# Fitting a nanobody to a Novispirillum itersonii proteophosphoglycan

A tyrosine on a beta strand is the landmark of this site on the Novispirillum itersonii proteophosphoglycan. Nearby are helical leucines, a phenylalanine and a loop carrying two arginines. The binder is a 113-residue nanobody. All structures and binding outcomes here are predictions, with no affinity measurements behind them.

Target sequence: MTQQTDTGVVPSGQGSGSLEGGEAAAFSRLVRTECGDLGLSIDRDGQWFYQNSPIRRIGLVRLFASVLSRDSDGQHWMTTPIEHGTVRVEDVAFVGVGLEITGNGRDRVVTVRTNLDDTVTLGPDHPLRVVERDADGHPALYVPVRKGLEARLNRPVAYDLMVLALDAEDPHPEGVDEMMIGFWSGGQYFCLGTVSDGTDGGGGQ

Starting nanobody: DVQLVESGGGLVQPGGSLRLSCAASESIFRSYAMAWYRQGPGEQRELVAVILNPGFQFYADSVKGRFTISRDNAKNMVYLLMSNLRPEDTAVYYCNREDDEPWGQGTQVTVSS

Predicted starting complex, target first:
Amino acid sequence: MTQQTDTGVVPSGQGSGSLEGGEAAAFSRLVRTECGDLGLSIDRDGQWFYQNSPIRRIGLVRLFASVLSRDSDGQHWMTTPIEHGTVRVEDVAFVGVGLEITGNGRDRVVTVRTNLDDTVTLGPDHPLRVVERDADGHPALYVPVRKGLEARLNRPVAYDLMVLALDAEDPHPEGVDEMMIGFWSGGQYFCLGTVSDGTDGGGGQ
Amino acid sequence: DVQLVESGGGLVQPGGSLRLSCAASESIFRSYAMAWYRQGPGEQRELVAVILNPGFQFYADSVKGRFTISRDNAKNMVYLLMSNLRPEDTAVYYCNREDDEPWGQGTQVTVSS
Repeated sequence: MTQQTDTGVVPSGQGSGSLEGGEAAAFSRLVRTECGDLGLSIDRDGQWFYQNSPIRRIGLVRLFASVLSRDSDGQHWMTTPIEHGTVRVEDVAFVGVGLEITGNGRDRVVTVRTNLDDTVTLGPDHPLRVVERDADGHPALYVPVRKGLEARLNRPVAYDLMVLALDAEDPHPEGVDEMMIGFWSGGQYFCLGTVSDGTDGGGGQ
Repeated sequence: DVQLVESGGGLVQPGGSLRLSCAASESIFRSYAMAWYRQGPGEQRELVAVILNPGFQFYADSVKGRFTISRDNAKNMVYLLMSNLRPEDTAVYYCNREDDEPWGQGTQVTVSS
């Protein structure tokens, strides 16, 4: 069976290949090639690397991210019709770098923009996840983007959401403690924490 | 820095084929993802295809199924086999690596309308 040809027919067993319409029958006989570790990685700041050198061309990064996914075990994969391989990711694939807020109260819509220009609206399909992260008490905020991939909101965006939660005076959902701070977006309330009344024990009643 | 020289362009009828070549000078060629870009008249340069080492391949949607990228690390060569060419594929084609500057002169592909 001819595998590596100058005509661009998909080479079997070599971790490379292509799809051509005239090669559809050959493709139907192939199992997706497992390429193992692709030599790609994403650090905590959303910077992509190949073979430990930074990738600075945004077009390449966007192409790679377009076929990236994260499985239920937390493993990141790049997948094409005939190949797949792993990508090493330190934390998450995306960084939330921008915020757009429209409306108010229960009608508010908060939209996050990632460093690769995906946009997601906070709500039931993209719920905000709050994680206590550092010694300073600053929470880490995460949002699912697509295909199991998440964004971590950078500090300016996270700060703007904390300010929103403190200032919004949004109506609380039924049964939510009045000391809770948060905001509505996309028809869902997101709690970011509580406001104490200035005493540790709260027993100063 | 690595010198990259593109060749193989020309004038072709719609539906035709061309094979572009990219020759690298002696360097650490095998350590880089290699890519083809193109720039049409009055357009911004756009990514066409990428190949990693050991050979994982990516394509822009506009060329999927028609173009094939390949590499020969022993010869320090990258190729772009273009088939079923269309007038909108008319552009100067450039080969580049993920972090290499400046751009080469490119190779002109013209598909008659």

Numbering is sequential along each chain, without an antibody scheme. Mutations are always in the binder, and each mutant is compared with the parent sequence, meaning the best design so far.

## 1. Ser31 to Gly, Glu98 to Asp

Ser31 in CDR1 grazes target Tyr50 and Gln51, while Glu98 in CDR3 rests on target Ile55.

The pair is predicted to be beneficial and enters the parent sequence. Gly31 stays peripheral. Asp98 keeps the Ile55 contact and adds backbone-to-backbone hydrogen bonds with target Arg56 and Arg57, and binder Asn96 now meets Arg57. CDR3 may sit better against this loop, though neither mutation can be credited alone.

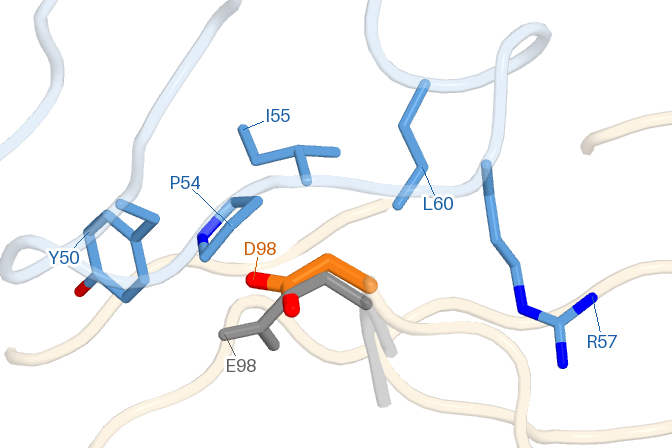
Glu98 to Asp near target Ile55 and Arg57, with the old side chain gray, the new one orange and target residues blue. Only one of the repeated predictions is pictured each time, with dashes for its possible hydrogen bonds; only those that persist from model to model count as bonds in the text.

## 2. Leu52 to Gln, Phe56 to Tyr, Arg97 to Tyr

In CDR2, Leu52 touches target Leu40, Tyr50 and Phe64, and Phe56 nestles among target Cys35, Leu38, Met78, Thr80, Glu83 and His84. The backbone of Arg97 in CDR3 hydrogen-bonds to target Arg57.

The predicted effect is strongly negative, and the binder has no reliable placement. Putting polar groups into two hydrophobic contacts is a plausible cause.

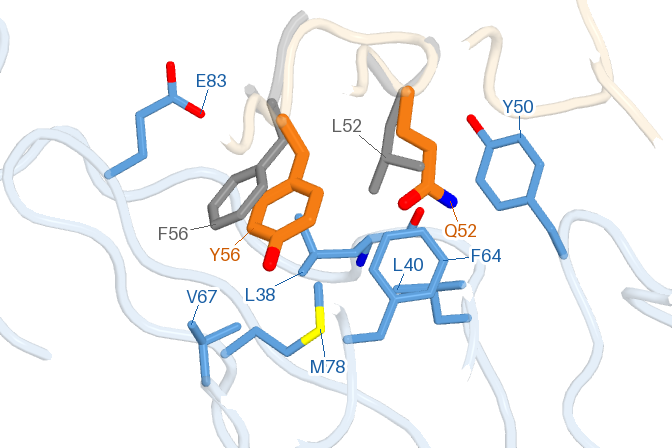
Phe56 to Tyr and Leu52 to Gln, overlaid on the parent's pose near target Tyr50, Phe64 and Met78.

## 3. Asp98 to Glu, Asp100 to Ala

Both CDR3 aspartates meet the target's arginine loop, Asp98 along Ile55 to Arg57 and Asp100 at Arg56.

This mutant is predicted to be highly deleterious. Glu98 shifts to target Tyr50, Ala100 finds no lasting partner, and binder Asn96 and Arg97 release target Arg57. Removing a negative charge beside the arginines may unseat CDR3.

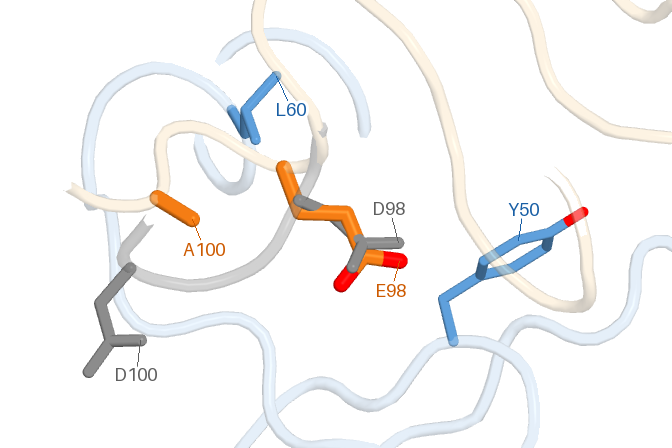
Asp98 to Glu and Asp100 to Ala near target Tyr50 and Leu60, with the parent overlaid on the mutant's pose.

## 4. Tyr32 to Glu

Tyr32 in CDR1 only brushes target Tyr50.

The predicted effect is large and negative. Glu32 makes the same faint contact, but binder Asn96 and Arg97 lose their hydrogen bonds to target Arg57, and Asp100 leaves target Arg56. The damage looks indirect: perhaps the ring supports CDR3, or the new charge disturbs it.

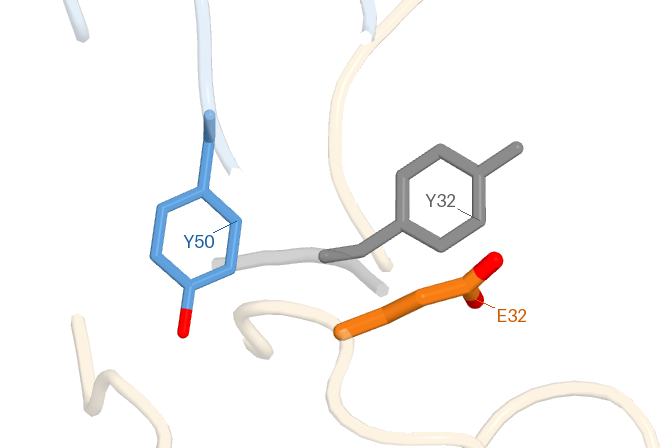
Tyr32 to Glu beside target Tyr50.

## 5. Leu52 to Gly, Gly55 to Asp, Phe58 to Tyr

Within CDR2, Leu52 lies against target Leu40, Tyr50 and Phe64, and Gly55 skims target Glu83. Phe58 covers target Leu63, Phe64, Val67, Met78 and Thr80.

Together these are predicted to be severely deleterious, leaving the binding orientation uncertain. Glycine removes hydrophobic packing, aspartate could repel Glu83, and tyrosine adds a hydroxyl to a greasy patch. Any of these could contribute.

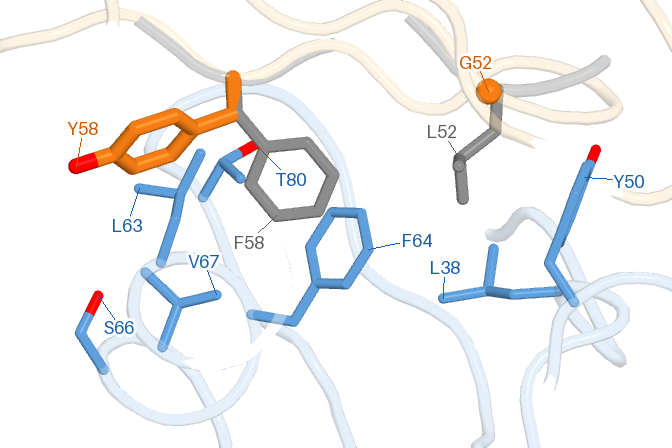
Phe58 to Tyr and Leu52 to Gly, overlaid on the parent's pose near target Tyr50, Leu63 and Phe64.

## 6. Phe58 to Val

Phe58 spans the target's helical Leu63, Phe64 and Val67 and reaches Met78 and Thr80 on a strand.

This mutation is predicted to be beneficial and is carried forward. Val58 keeps the helix contacts and gives up the strand. Binder Val50 also loses target Leu63, and Asn96 loses its hydrogen bond to target Arg57. These losses do not explain the gain, though a compact hydrophobe may fit with less crowding.

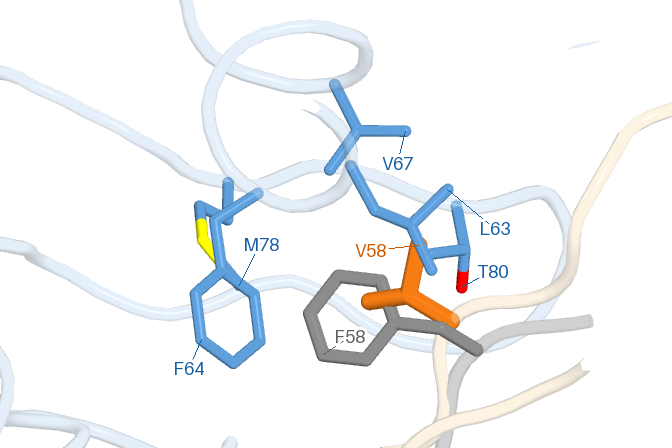
Phe58 to Val near target Leu63, Phe64, Val67 and Met78.

## 7. Gly55 to Asn, Phe56 to Tyr

Gly55 sits at the edge of target Glu83, while Phe56 occupies the pocket around target Leu38 and Met78.

The predicted effect is sharply negative. Asn55 remains peripheral. Tyr56 hydrogen-bonds to the Met78 backbone but loses target Cys35, Thr80 and His84. The backbone hydrogen bond to target Tyr50 passes from binder Asn53 to Leu52, suggesting that CDR2 shifts, whether from the added hydroxyl or the loss of a flexible glycine.

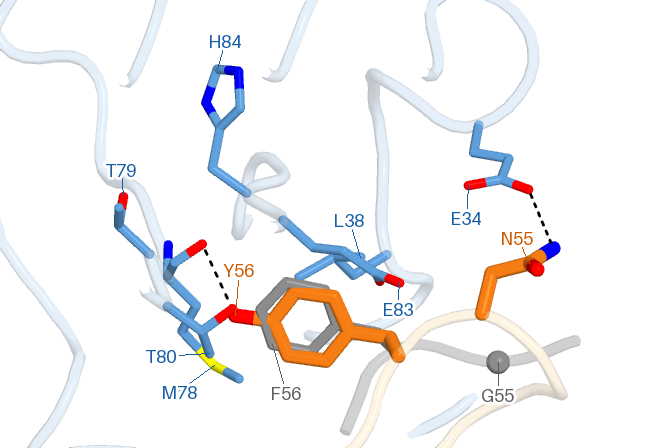
Phe56 to Tyr and Gly55 to Asn near target Leu38, Met78 and Glu83.

## 8. Ala33 to Ile, Pro54 to Gly, Gln57 to Ala

Ala33 in CDR1 touches only target Tyr50. In CDR2, Pro54 has no consistent partner, and the Gln57 backbone hydrogen-bonds to target Glu83.

The trio is predicted to be beneficial and joins the parent sequence. Ile33 contacts target Tyr50, Ile55, Leu60 and Phe64, Gly54 grazes Tyr50, and Ala57 keeps the backbone bond. Binder Val50 regains target Leu63 and Asn53 packs against Tyr50, although Asp100 slips off target Arg56. Filling hydrophobic space with isoleucine is an attractive explanation, but it is not tested alone.

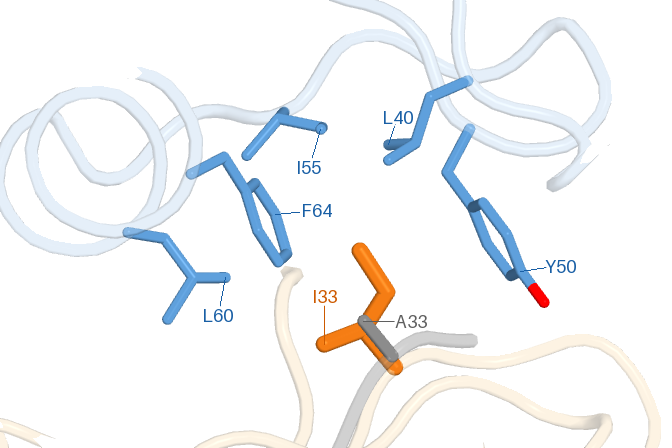
Ala33 to Ile among target Tyr50, Ile55, Leu60 and Phe64.

## 9. Val50 to Ile, Leu52 to Ala, Phe56 to Ile

Binder Val50 rests on target Leu60, Leu63 and Phe64. Leu52 touches target Leu38, Leu40, Tyr50 and Phe64, and Phe56 fills its pocket.

Here the predicted effect is negative. Ile50 keeps the same partners, but Ala52 retains only Tyr50, and Ile56 misses target Cys35 and His84. All the replacements are hydrophobic, so size and shape probably matter too.

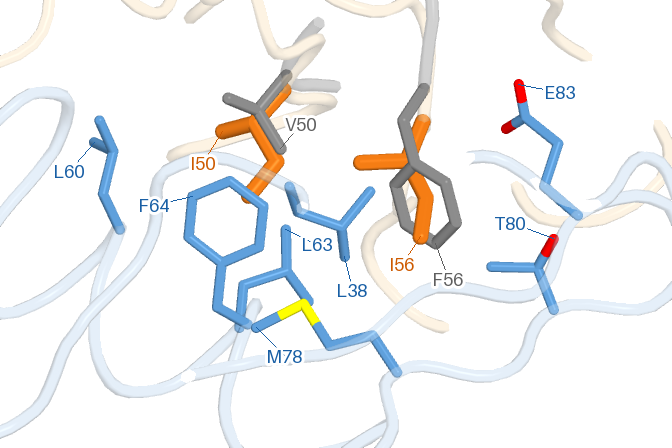
Phe56 to Ile and Val50 to Ile near target Leu60, Phe64 and Met78.

## 10. Ile33 to Tyr, Leu52 to Thr, Phe56 to Trp

Ile33 and Leu52 both contact target Tyr50 and Phe64, while Phe56 reaches target Cys35, Met78 and Thr80 in its pocket.

The combination is predicted to be strongly deleterious. Tyr33 loses Phe64, and Thr52 keeps only Tyr50. Trp56 leaves Cys35, Met78 and Thr80 and extends toward target Gly85, while binder Ala57 loses its bond to target Glu83. Tryptophan may be too bulky, and threonine too short.

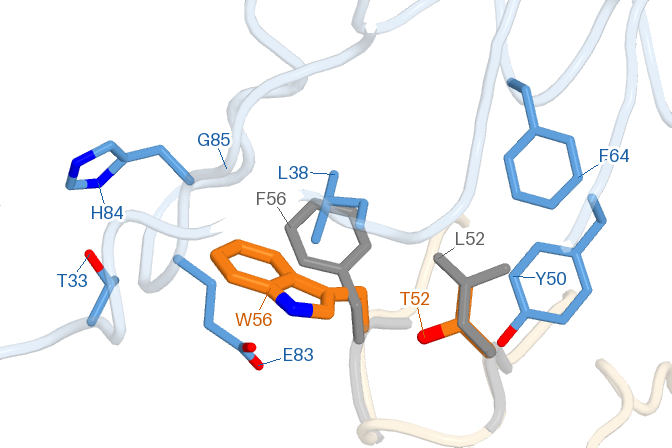
Phe56 to Trp and Leu52 to Thr near target Tyr50, Phe64, His84 and Gly85.

## 11. Gly31 to Arg

Gly31 makes only glancing contact with target Tyr50 and Gln51.

Arginine is predicted to be neutral, so the parent sequence stands. Arg31 is just as marginal, and binder Asn53 stops packing against Tyr50. The long side chain probably points into solvent.

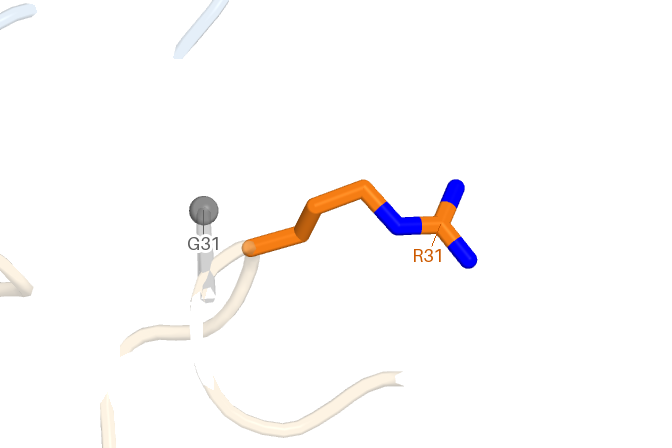
Gly31 to Arg, with no target residue near enough to draw.

## 12. Ile33 to Pro, Ala57 to Leu

Ile33 bridges target Tyr50, Ile55, Leu60 and Phe64, and the Ala57 backbone bonds to target Glu83.

This pair is predicted to be deleterious. Leu57 preserves the hydrogen bond, but Pro33 touches only Tyr50. Lost hydrophobic reach is the likelier cause, and proline may also strain the backbone.

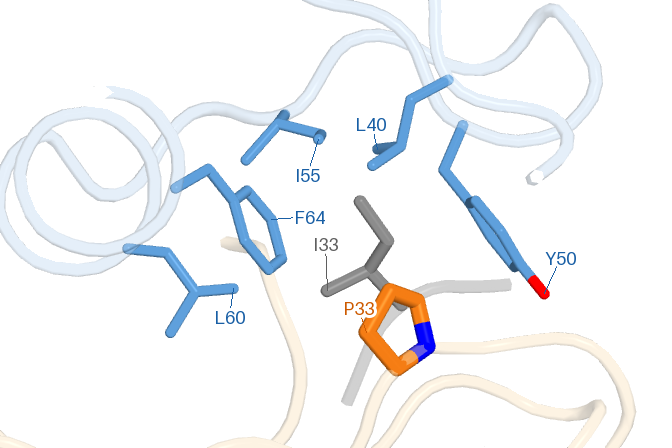
Ile33 to Pro near target Tyr50, Ile55, Leu60 and Phe64.

## 13. Gly54 to Ala, Phe56 to Tyr

Gly54 lightly touches target Tyr50, and Phe56 sits between target Cys35, Met78 and their neighbors.

The predicted effect is negative. Ala54 stays marginal. Tyr56 again hydrogen-bonds to the Met78 backbone and loses Cys35. That bond may not repay the cost of burying a hydroxyl, though alanine could also restrict the loop.

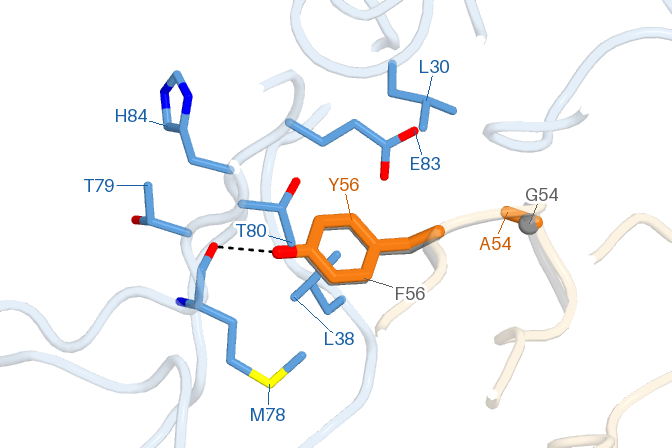
Phe56 to Tyr and Gly54 to Ala near target Leu38, Met78 and His84, with the parent overlaid on the mutant's pose.

## 14. Asn53 to His, Arg97 to Ile

Asn53 packs against target Tyr50 and bonds to it through the backbone. Arg97 now scarcely reaches target Arg57.

The mutations are predicted to be neutral and are not kept. His53 loses the packing but keeps the hydrogen bond, and Ile97 remains peripheral. Neither original side chain appears essential.

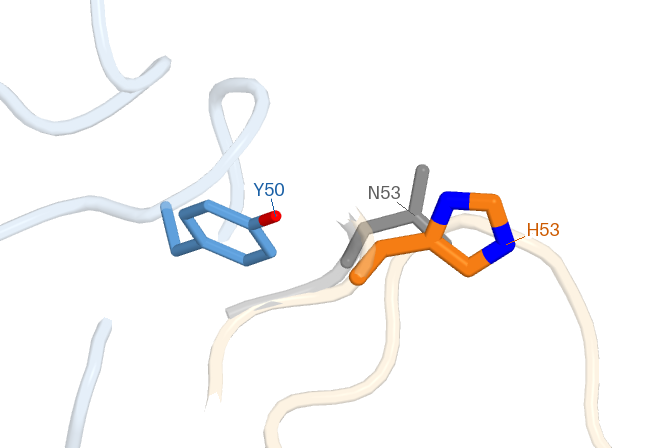
Asn53 to His beside target Tyr50.

## 15. Tyr32 to His, Ala57 to Arg, Asp98 to Glu

Tyr32 brushes target Tyr50, Ala57 has its backbone bond to target Glu83, and Asp98 now lies against target Leu60.

The predicted effect is negligible, and the parent sequence is retained. His32 stays marginal, and Arg57 of the binder adds a salt bridge to Glu83. Glu98 touches target Ile55 and bonds to the backbone of target Arg56 and Arg57, so those bonds do not require aspartate. The new polar contacts may merely replace interactions with water, or gains and losses may cancel.

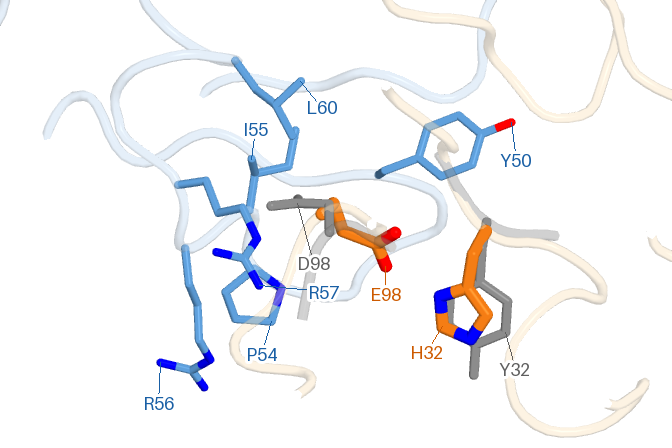
Asp98 to Glu and Tyr32 to His near target Tyr50, Ile55, Arg56 and Arg57.

## What this target wants

The best design is mutant 8, which carries Gly31, Ile33, Gly54, Ala57, Val58 and Asp98. It is predicted to bind far better than the start, with a confidently modelled interface.

Final nanobody: DVQLVESGGGLVQPGGSLRLSCAASESIFRGYIMAWYRQGPGEQRELVAVILNGGFAVYADSVKGRFTISRDNAKNMVYLLMSNLRPEDTAVYYCNRDDDEPWGQGTQVTVSS

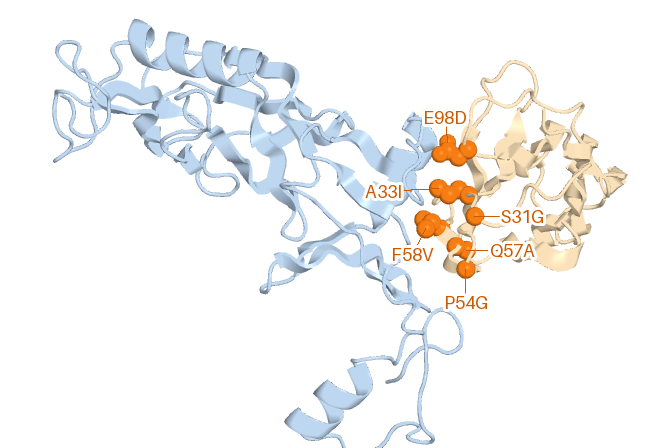
The final complex, with the target pale blue, the binder pale orange and side chains that differ from the start as orange spheres.

The predictions favor a closely fitted hydrophobic center. Binder Ile33 and Leu52 pack against target Tyr50 and Phe64, while Leu47, Val50 and a compact Val58 cover the target helix. Phe56 suits the pocket around target Leu38 and Met78. Every mutant replacing Leu52 or Phe56 fares worse, although each carries other mutations too.

Around that center, the models favor backbone hydrogen bonds from binder positions 53 and 57 to target Tyr50 and Glu83, and these tolerate different side chains. In CDR3, Asp100 forms a salt bridge with target Arg56, while Asn96 and framework Trp103 engage target Arg57. Position 98 accepts either acid in the right context, and position 31 is permissive.

The predictions argue against small or polar residues at binder position 52, a hydroxyl or a change of size at 56, proline or tyrosine at 33, and loss of the acid at 100. They also disfavor glutamate at 32, where a ring seems useful despite hardly meeting the target.